# Editing a minibinder against Glr1164

The target is the Glr1164 protein from Gloeobacter, or possibly one domain of it: MNGELRSISTEDTSLIPRRQGVLECLRCHWPEIQSYGVKTIAVFGSTARDEARPDSDVDLLVEFEADARVTFYQFCDLQDYLESILRIRVDLGTFDSLRPRTAAKILKEAVYV

The starting design is a 72-residue minibinder: PLNPDSPFYRYLLARMREAVETKGREEVVRELREFARHPRGREFLRIFLRDTADDDDPADIEIREIIREVLQ

Co-folded model of the target and the binder:
């Protein structure tokens, strides 16, 4: 984005950098995301580095509230929901399930909503 | 095969192994029956059976036995 900034709605995210569009979409839908028991959500991977290609998945991490009692089924529902609002394939995980060797890299690049 | 570095795969795998180690078998069966009602859940359970078939880890053996019961 060079020169002039444009006013962009969340429905028009293909016209702005992927990272900015994803973050704006997640912020816009934050109450609904919270309803799944989400305390924290972050972007990582190529989207967080603003290096994603059009066919890249969006890598997301969540932390659930301690009392959320998220079932296996509900975790899949959350992934489906996130894909529906972003209109991009999502790979959803949690901070505490990251492989130790990759955790430091992921947490360093993570961008919080 | 499942991507072992996928955040989605790693979360589900970690939770299934923890459940088997910390809960009664009937509770795990109930949770995985609910999981299997979701298309992503059913697909994950089938892939787990396929990709861990030769895995001798006791937790994974028990998980496969439960999955076979759930998917009957």
């Amino acid at each position: 984005m060079n020169g002039e900034l444009r006013s962009i709605s969340t429905e028009d995210t293909s016209l702005i950098p992927r990272r900015q569009g994803v973050l704006e979409c997640l912020r816009c839908h934050w109450p609904e995301i919270q309803s799944y028991g989400v305390k924290t959500i972050a972007v990582f991977g190529s989207t967080a580095r603003d290096e994603a290609r059009p066919d890249s998945d969006v890598d997301l991490l969540v932390e659930f509230e301690a009392d959320a009692r998220v079932t296996f089924y509900q975790f899949c529902d959350l992934q489906d929901y996130l894909e529906s609002i972003l209109r991009i394939r999502v790979d959803l995980g949690t901070f505490d399930s990251l492989r130790p060797r990759t955790a430091a890299k992921i947490l360093k690049e993570a961008v919080y909503v | 095969p499942l991507n072992p570095d996928s955040p989605f795969y790693r979360y589900l795998l970690a939770r299934m192994r923890e459940a088997v180690e910390t809960k009664g078998r009937e509770e795990v069966v109930r949770e995985l029956r609910e999981f299997a009602r979701h298309p992503r859940g059913r697909e994950f359970l089938r892939i787990f059976l396929r990709d861990t078939a030769d895995d001798d880890d006791p937790a994974d053996i028990e998980i496969r036995e439960i999955i076979r019961e759930v998917l009957q």

## The site

One side of the site is a target helix carrying F72, Y73, F75 and C76, followed by the acidic D80 and E83. The other is a target strand, D91 to T94, with F44, S97 and R99 nearby. The binder's first helix reaches from the strand to target F72, while its second helix, a loop and the start of its third helix meet the target helix.

Every structure and binding outcome here comes from computation, not experiment. Each step edits the best design so far, called the incumbent, and is judged against it.

## Step 1: P7L+A14V

Problem: What do two larger hydrophobic side chains do in the binder's first helix?

Solution: Predicted affinity rises with P7L+A14V, making this the incumbent. Binder L7 keeps proline's contacts with target F44 and D91, adds L61 and G93, and forms a backbone hydrogen bond to D91, plausibly using the amide hydrogen that proline lacks. Binder V14 reaches target S97, where alanine had no steady partner. Binder D5 loses its salt bridge to target R99, and binder R15 its hydrogen bond to target V70. Either edit could be behind the gain.

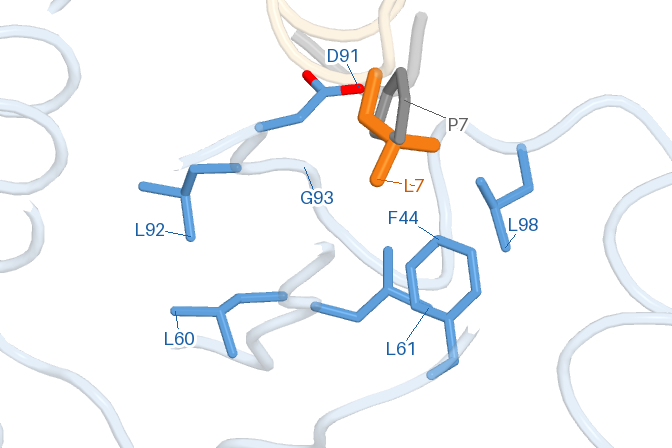
P7L, with the old side chain in gray, the new one in orange, and target residues including F44, L61, D91 and G93 in blue. Only one of the repeated predictions is pictured each time, with dashes for its possible hydrogen bonds; the text counts only contacts that most of the models share.

## Step 2: Y11S+R40Y

Problem: What if the first helix gives up a tyrosine and the third gains one?

Solution: Y11S+R40Y is expected to reduce affinity. Binder S11 still touches target F75 but trades packing against T94 and S97 for hydrogen bonds. Binder Y40 keeps only target C76, giving up Q79 and the salt bridges to D80 and E83. Lost packing and lost charge pairing are both plausible causes.

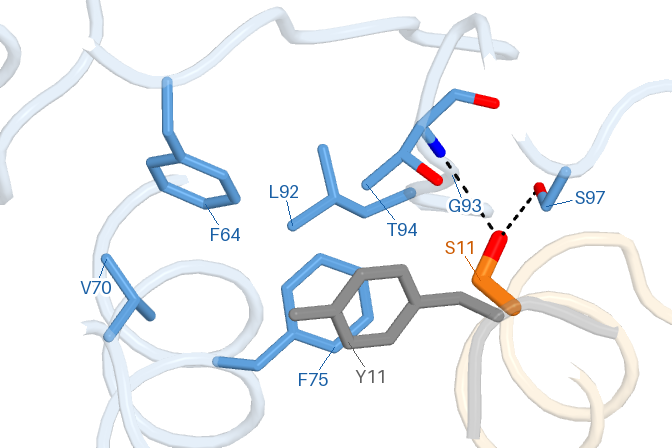
Y11S beside target F75, T94 and S97.

## Step 3: Y11W

Problem: How does a larger ring fare at binder position 11?

Solution: Predicted affinity falls with Y11W. Tryptophan retains tyrosine's contacts with target F75, T94 and S97 and adds F72. Other contacts appear too, although binder R40 leaves target Q79. The contacts offer no clear explanation for the decline.

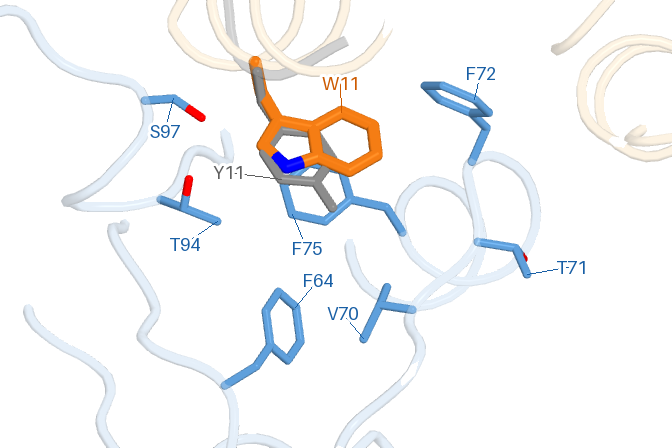
Y11W among target F72, F75, T94 and S97.

## Step 4: M16Y

Problem: What happens when the first helix's methionine becomes aromatic?

Solution: M16Y is expected to reduce affinity greatly. Binder M16 rests against target F72, whereas tyrosine only grazes it. A flexible chain can probably settle against that ring in a way that a rigid one cannot.

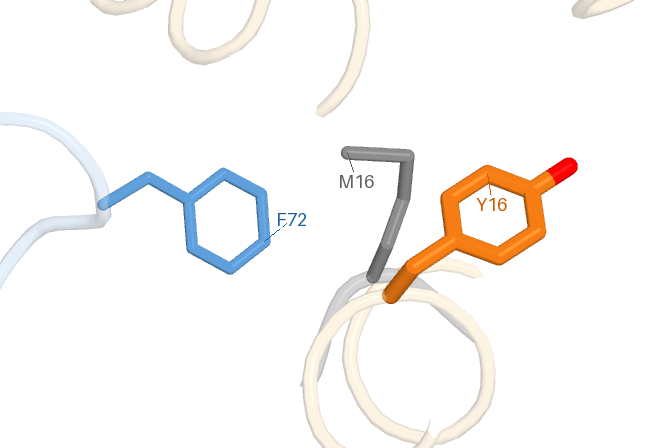
M16Y next to target F72.

## Step 5: F35A

Problem: What follows from trimming a phenylalanine in the second helix to alanine?

Solution: F35A is expected to enhance affinity, and it joins P7L+A14V in the incumbent. Binder A35 keeps target F72 but no longer reaches C76. Meanwhile binder L12, E34 and R37 pick up target F72, T71 and Y73 respectively, and binder L7 leaves target L61. Removing the ring may let its neighbours sit closer to the target helix.

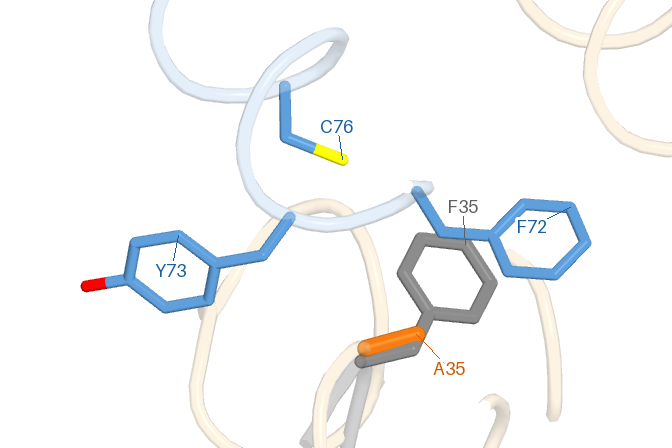
F35A facing target F72, Y73 and C76.

## Step 6: Y11F+L32F

Problem: How does the binder respond to a new phenylalanine in each of its first two helices?

Solution: With Y11F+L32F, predicted affinity falls. Binder position 11 still meets target F75 and T94, and position 32 still meets target F72, so the contacts do not reveal why. The missing hydroxyl or the added bulk could be responsible.

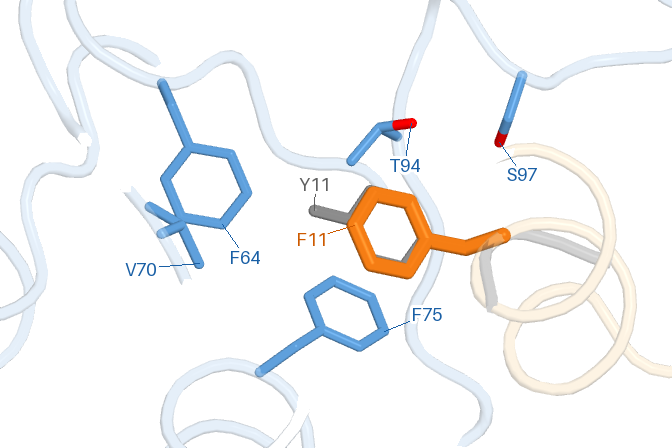
Y11F near target F75, T94 and S97.

## Step 7: L7F+F8Y

Problem: What comes of adding a ring at binder position 7 and a hydroxyl at position 8?

Solution: Predicted affinity falls steeply with L7F+F8Y. Binder F7 exchanges target G93 for L98 and I106. Binder Y8 keeps phenylalanine's contacts with target F75, C76 and Q79, and the backbone bonds to the strand survive. A poorly accommodated hydroxyl or crowding at position 7 might explain the drop, but the pair cannot be separated.

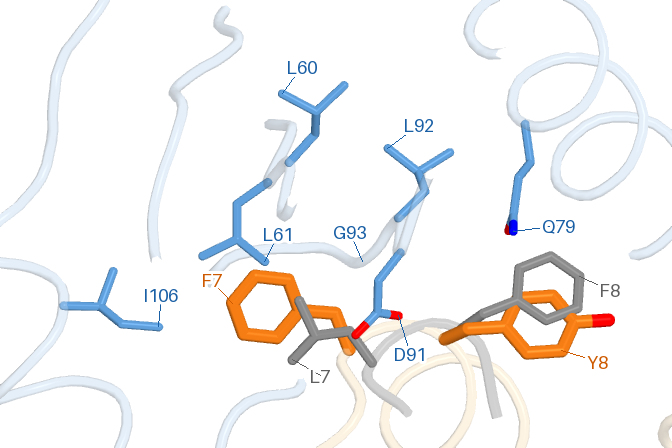
L7F+F8Y with target Q79, D91, L92, G93 and I106.

## Step 8: L7N

Problem: Does it matter if binder position 7 turns polar?

Solution: L7N leaves predicted affinity about level, and the incumbent keeps leucine. Asparagine loses target F44 and G93 but retains the backbone bond to D91 and adds a side-chain hydrogen bond to it. That new bond may offset the lost packing.

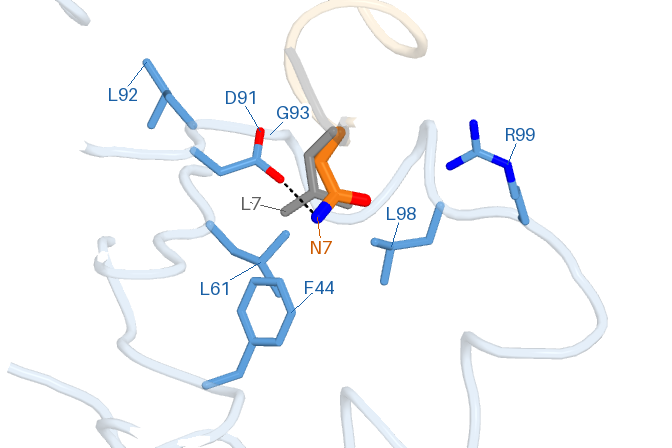
L7N beside target F44, D91 and G93.

## Step 9: L7K+R10K

Problem: What do two lysines do early in the first helix?

Solution: L7K+R10K is expected to reduce affinity. Binder K7 keeps target F44 and its backbone bond, and shifts its packing from target D91 and G93 to L98 without forming a salt bridge. Binder K10 loses arginine's hydrogen bond to the target S97 backbone and its packing against R99, yet stays near R99's positive charge. Uncompensated repulsion may contribute, though neither edit is tested alone.

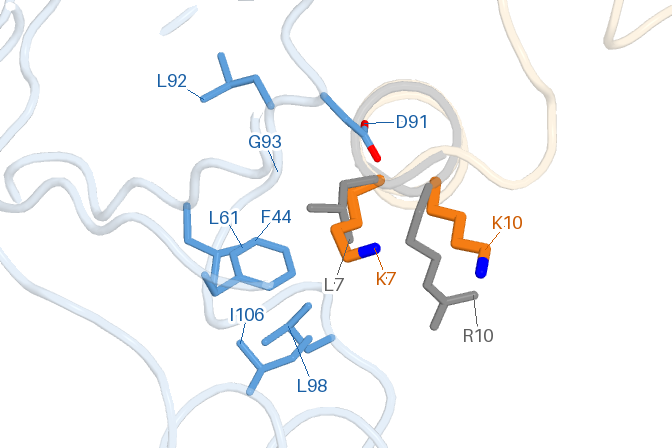
L7K+R10K with target F44, D91, G93 and L98.

## Step 10: H38I

Problem: How does isoleucine compare with histidine in the loop after the second helix?

Solution: Predicted affinity falls sharply with H38I. Binder I38 still touches target Y73 and C76 but cannot make histidine's hydrogen bond to D80. Binder E34 and R37 also let go of target T71 and Y73 respectively, suggesting that histidine helps position this whole stretch.

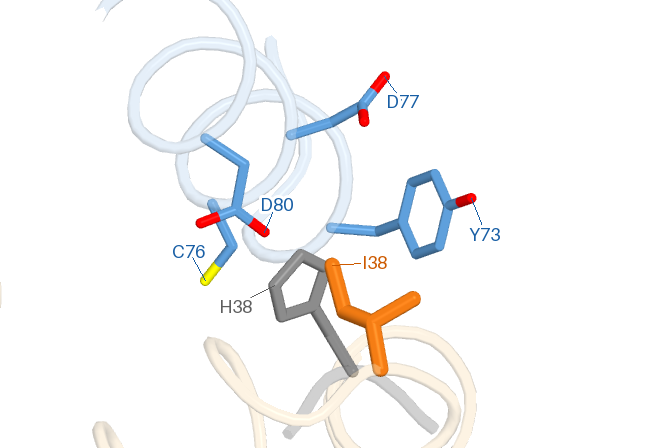
H38I facing target Y73, C76, D77 and D80.

## Step 11: L12P

Problem: What does proline do at binder position 12?

Solution: L12P is expected to reduce affinity substantially. Proline touches target F72 as leucine does, but binder R15, E31 and L32 all lose that ring, while binder F8 and the binder's own F44 gain it. Proline interrupts helical hydrogen bonding, so it probably distorts the first helix and the pocket around target F72.

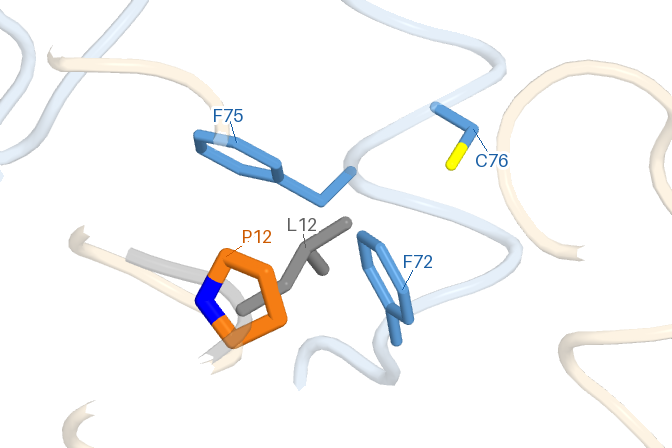
L12P near target F72, F75 and C76.

## Step 12: M16Q

Problem: What if binder position 16 keeps roughly its length but becomes polar?

Solution: M16Q brings a large fall in predicted affinity. Glutamine, like tyrosine earlier, hardly reaches target F72, and binder E34 loses target T71. Together, the two replacements suggest that this spot favors a side chain both flexible and nonpolar.

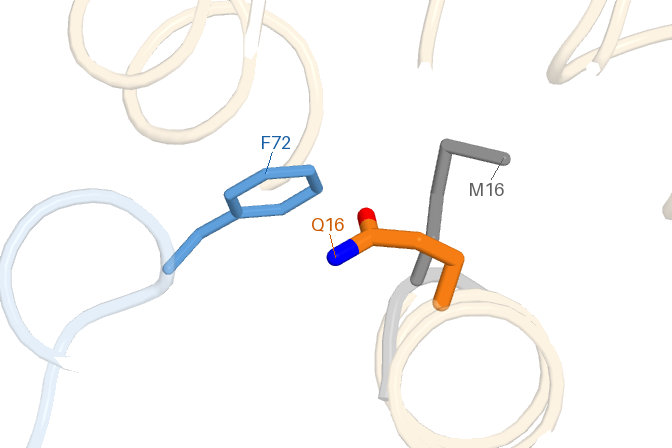
M16Q next to target F72.

## Step 13: E34H

Problem: How does swapping glutamate for histidine in the second helix play out?

Solution: Predicted affinity is essentially unchanged by E34H, so the incumbent stands. Binder H34 keeps target Y73 and loses T71. Neither that contact nor the negative charge appears essential.

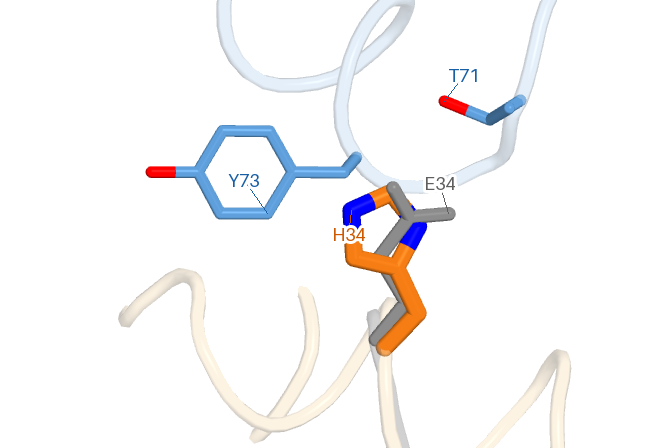
E34H beside target T71 and Y73.

## Step 14: H38F

Problem: What happens with a different ring at binder position 38?

Solution: H38F is expected to reduce affinity. Phenylalanine adds packing against target D77 and D80 to that with Y73 and C76, but the hydrogen bond to D80 disappears. Binder E34 and R37 lose the same contacts as with H38I, and binder R40 now lies near the like charge of target R89. The ring's broader contact may explain why it costs less than isoleucine.

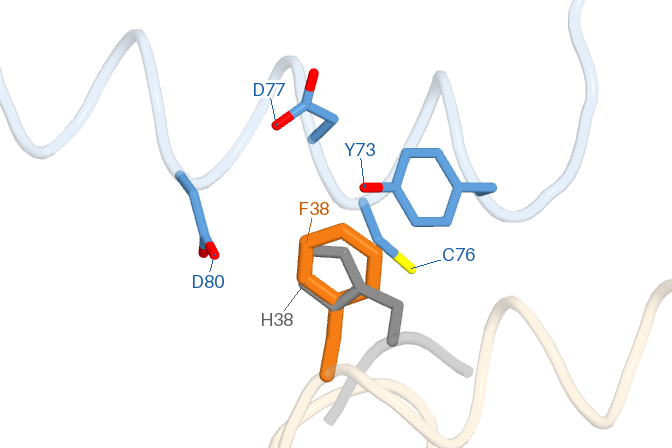
H38F facing target Y73, C76, D77 and D80.

## Step 15: L32Y

Problem: How does tyrosine fare in place of leucine in the second helix?

Solution: Predicted affinity falls with L32Y. Both side chains touch target F72, and binder E34 even gains hydrogen bonds to target T71 and the Y73 backbone. The contacts leave the result unexplained, though a ring may be too bulky here.

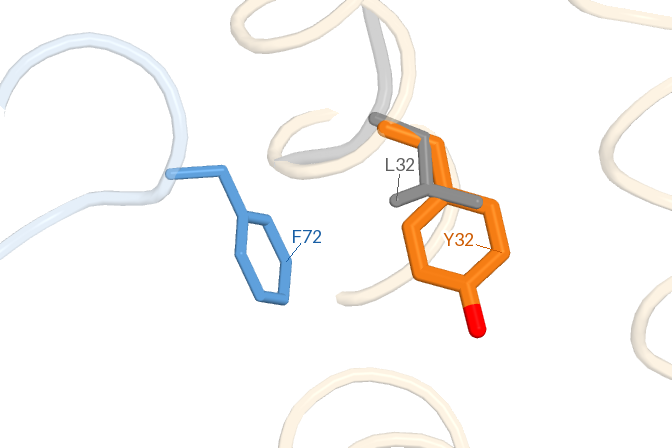
L32Y next to target F72.

## Step 16: R15M

Problem: What if binder position 15 stays long but loses its charge?

Solution: R15M is expected to reduce affinity. Methionine keeps target F72 and adds T71, but target S97 loses both its hydrogen bond from binder R10 and its contact with binder V14. The edit may shift the first helix away from that side of the site.

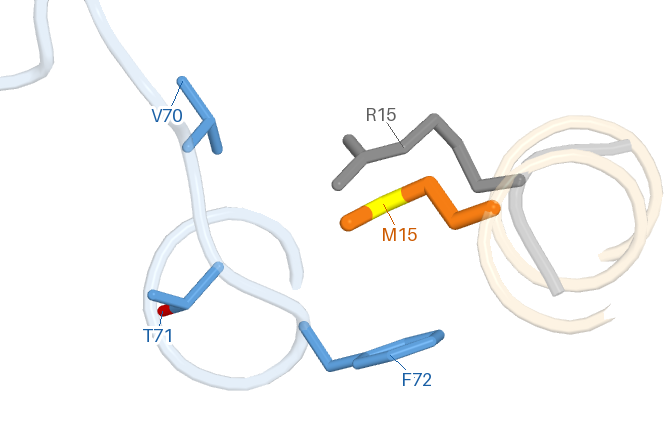
R15M near target V70, T71 and F72.

## Step 17: L12R

Problem: What does a positive charge do at binder position 12?

Solution: With L12R, predicted affinity falls a long way. Arginine still touches target F72, and binder D5 regains its salt bridge to target R99, while binder L7 and E34 lose target G93 and T71 respectively. The likely cost is placing a charge in hydrophobic surroundings.

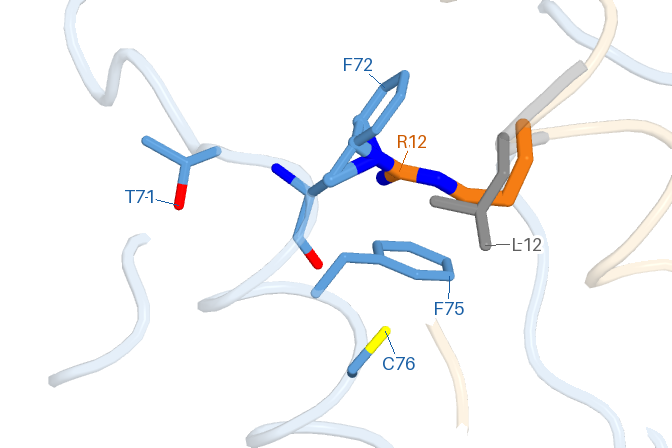
L12R among target T71, F72, F75 and C76.

## Step 18: Y11F+E34R

Problem: What results from removing the hydroxyl at binder position 11 while reversing the charge at 34?

Solution: Y11F+E34R is expected to reduce affinity. Binder F11 keeps target F75 and T94. Binder R34 holds target Y73 but loses T71, and binder R37 leaves target Y73. Both pairs containing Y11F fare worse, which hints that the hydroxyl matters, but the partner edit could be responsible each time.

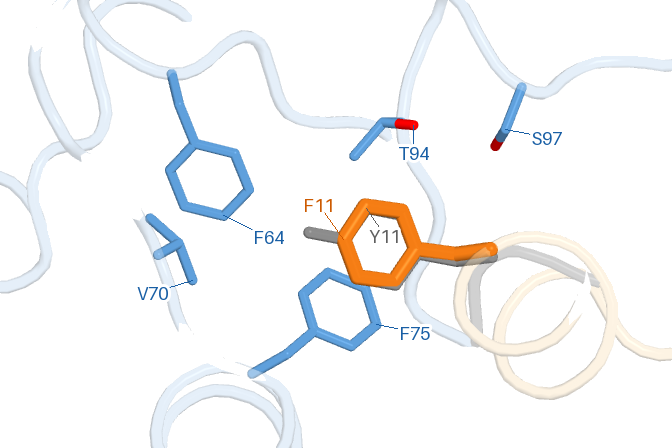
Y11F with target V70, F75, T94 and S97.

## The final design

The best design carries P7L+A14V+F35A. Its predicted affinity is higher than the starting design's, and its interface is modelled with confidence.

Its sequence is: PLNPDSLFYRYLLVRMREAVETKGREEVVRELREAARHPRGREFLRIFLRDTADDDDPADIEIREIIREVLQ

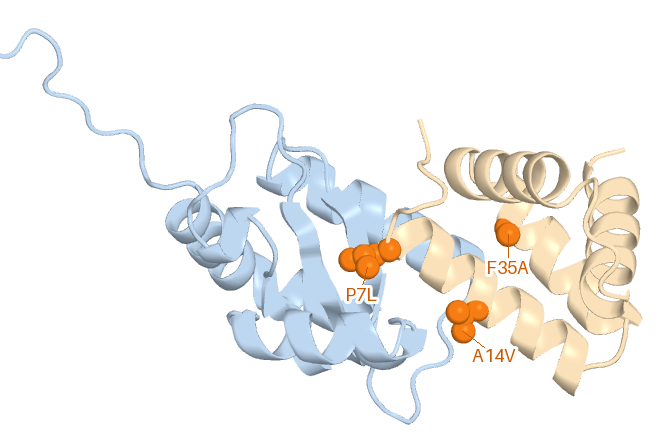
The whole final complex, with the target in pale blue, the binder in pale orange and the side chains changed by P7L+A14V+F35A as orange spheres.

## What this target wants from a binder

The predictions favor a nonaromatic pocket around target F72, built from binder L12, M16, L32 and a small A35, with R15 and E31 alongside. They disfavor rings at 16, 32 and 35, glutamine at 16, proline or arginine at 12, and methionine at 15.

Along the target strand, the favored design makes backbone hydrogen bonds from binder positions 7 and 8, with leucine or asparagine serving about equally at 7. Binder F8 and Y11 cover target F75, and binder R10 and V14 hold target S97. Every design that replaces Y11 has lower predicted affinity, although only tryptophan is tested alone.

At the target's acidic patch, the predictions favor polar partners: binder H38 hydrogen bonding to target D80 and, on less direct evidence, binder R40 pairing with target D80 and E83. They argue against trading that hydrogen bond for hydrophobic bulk, even when the larger side chain touches more of the target.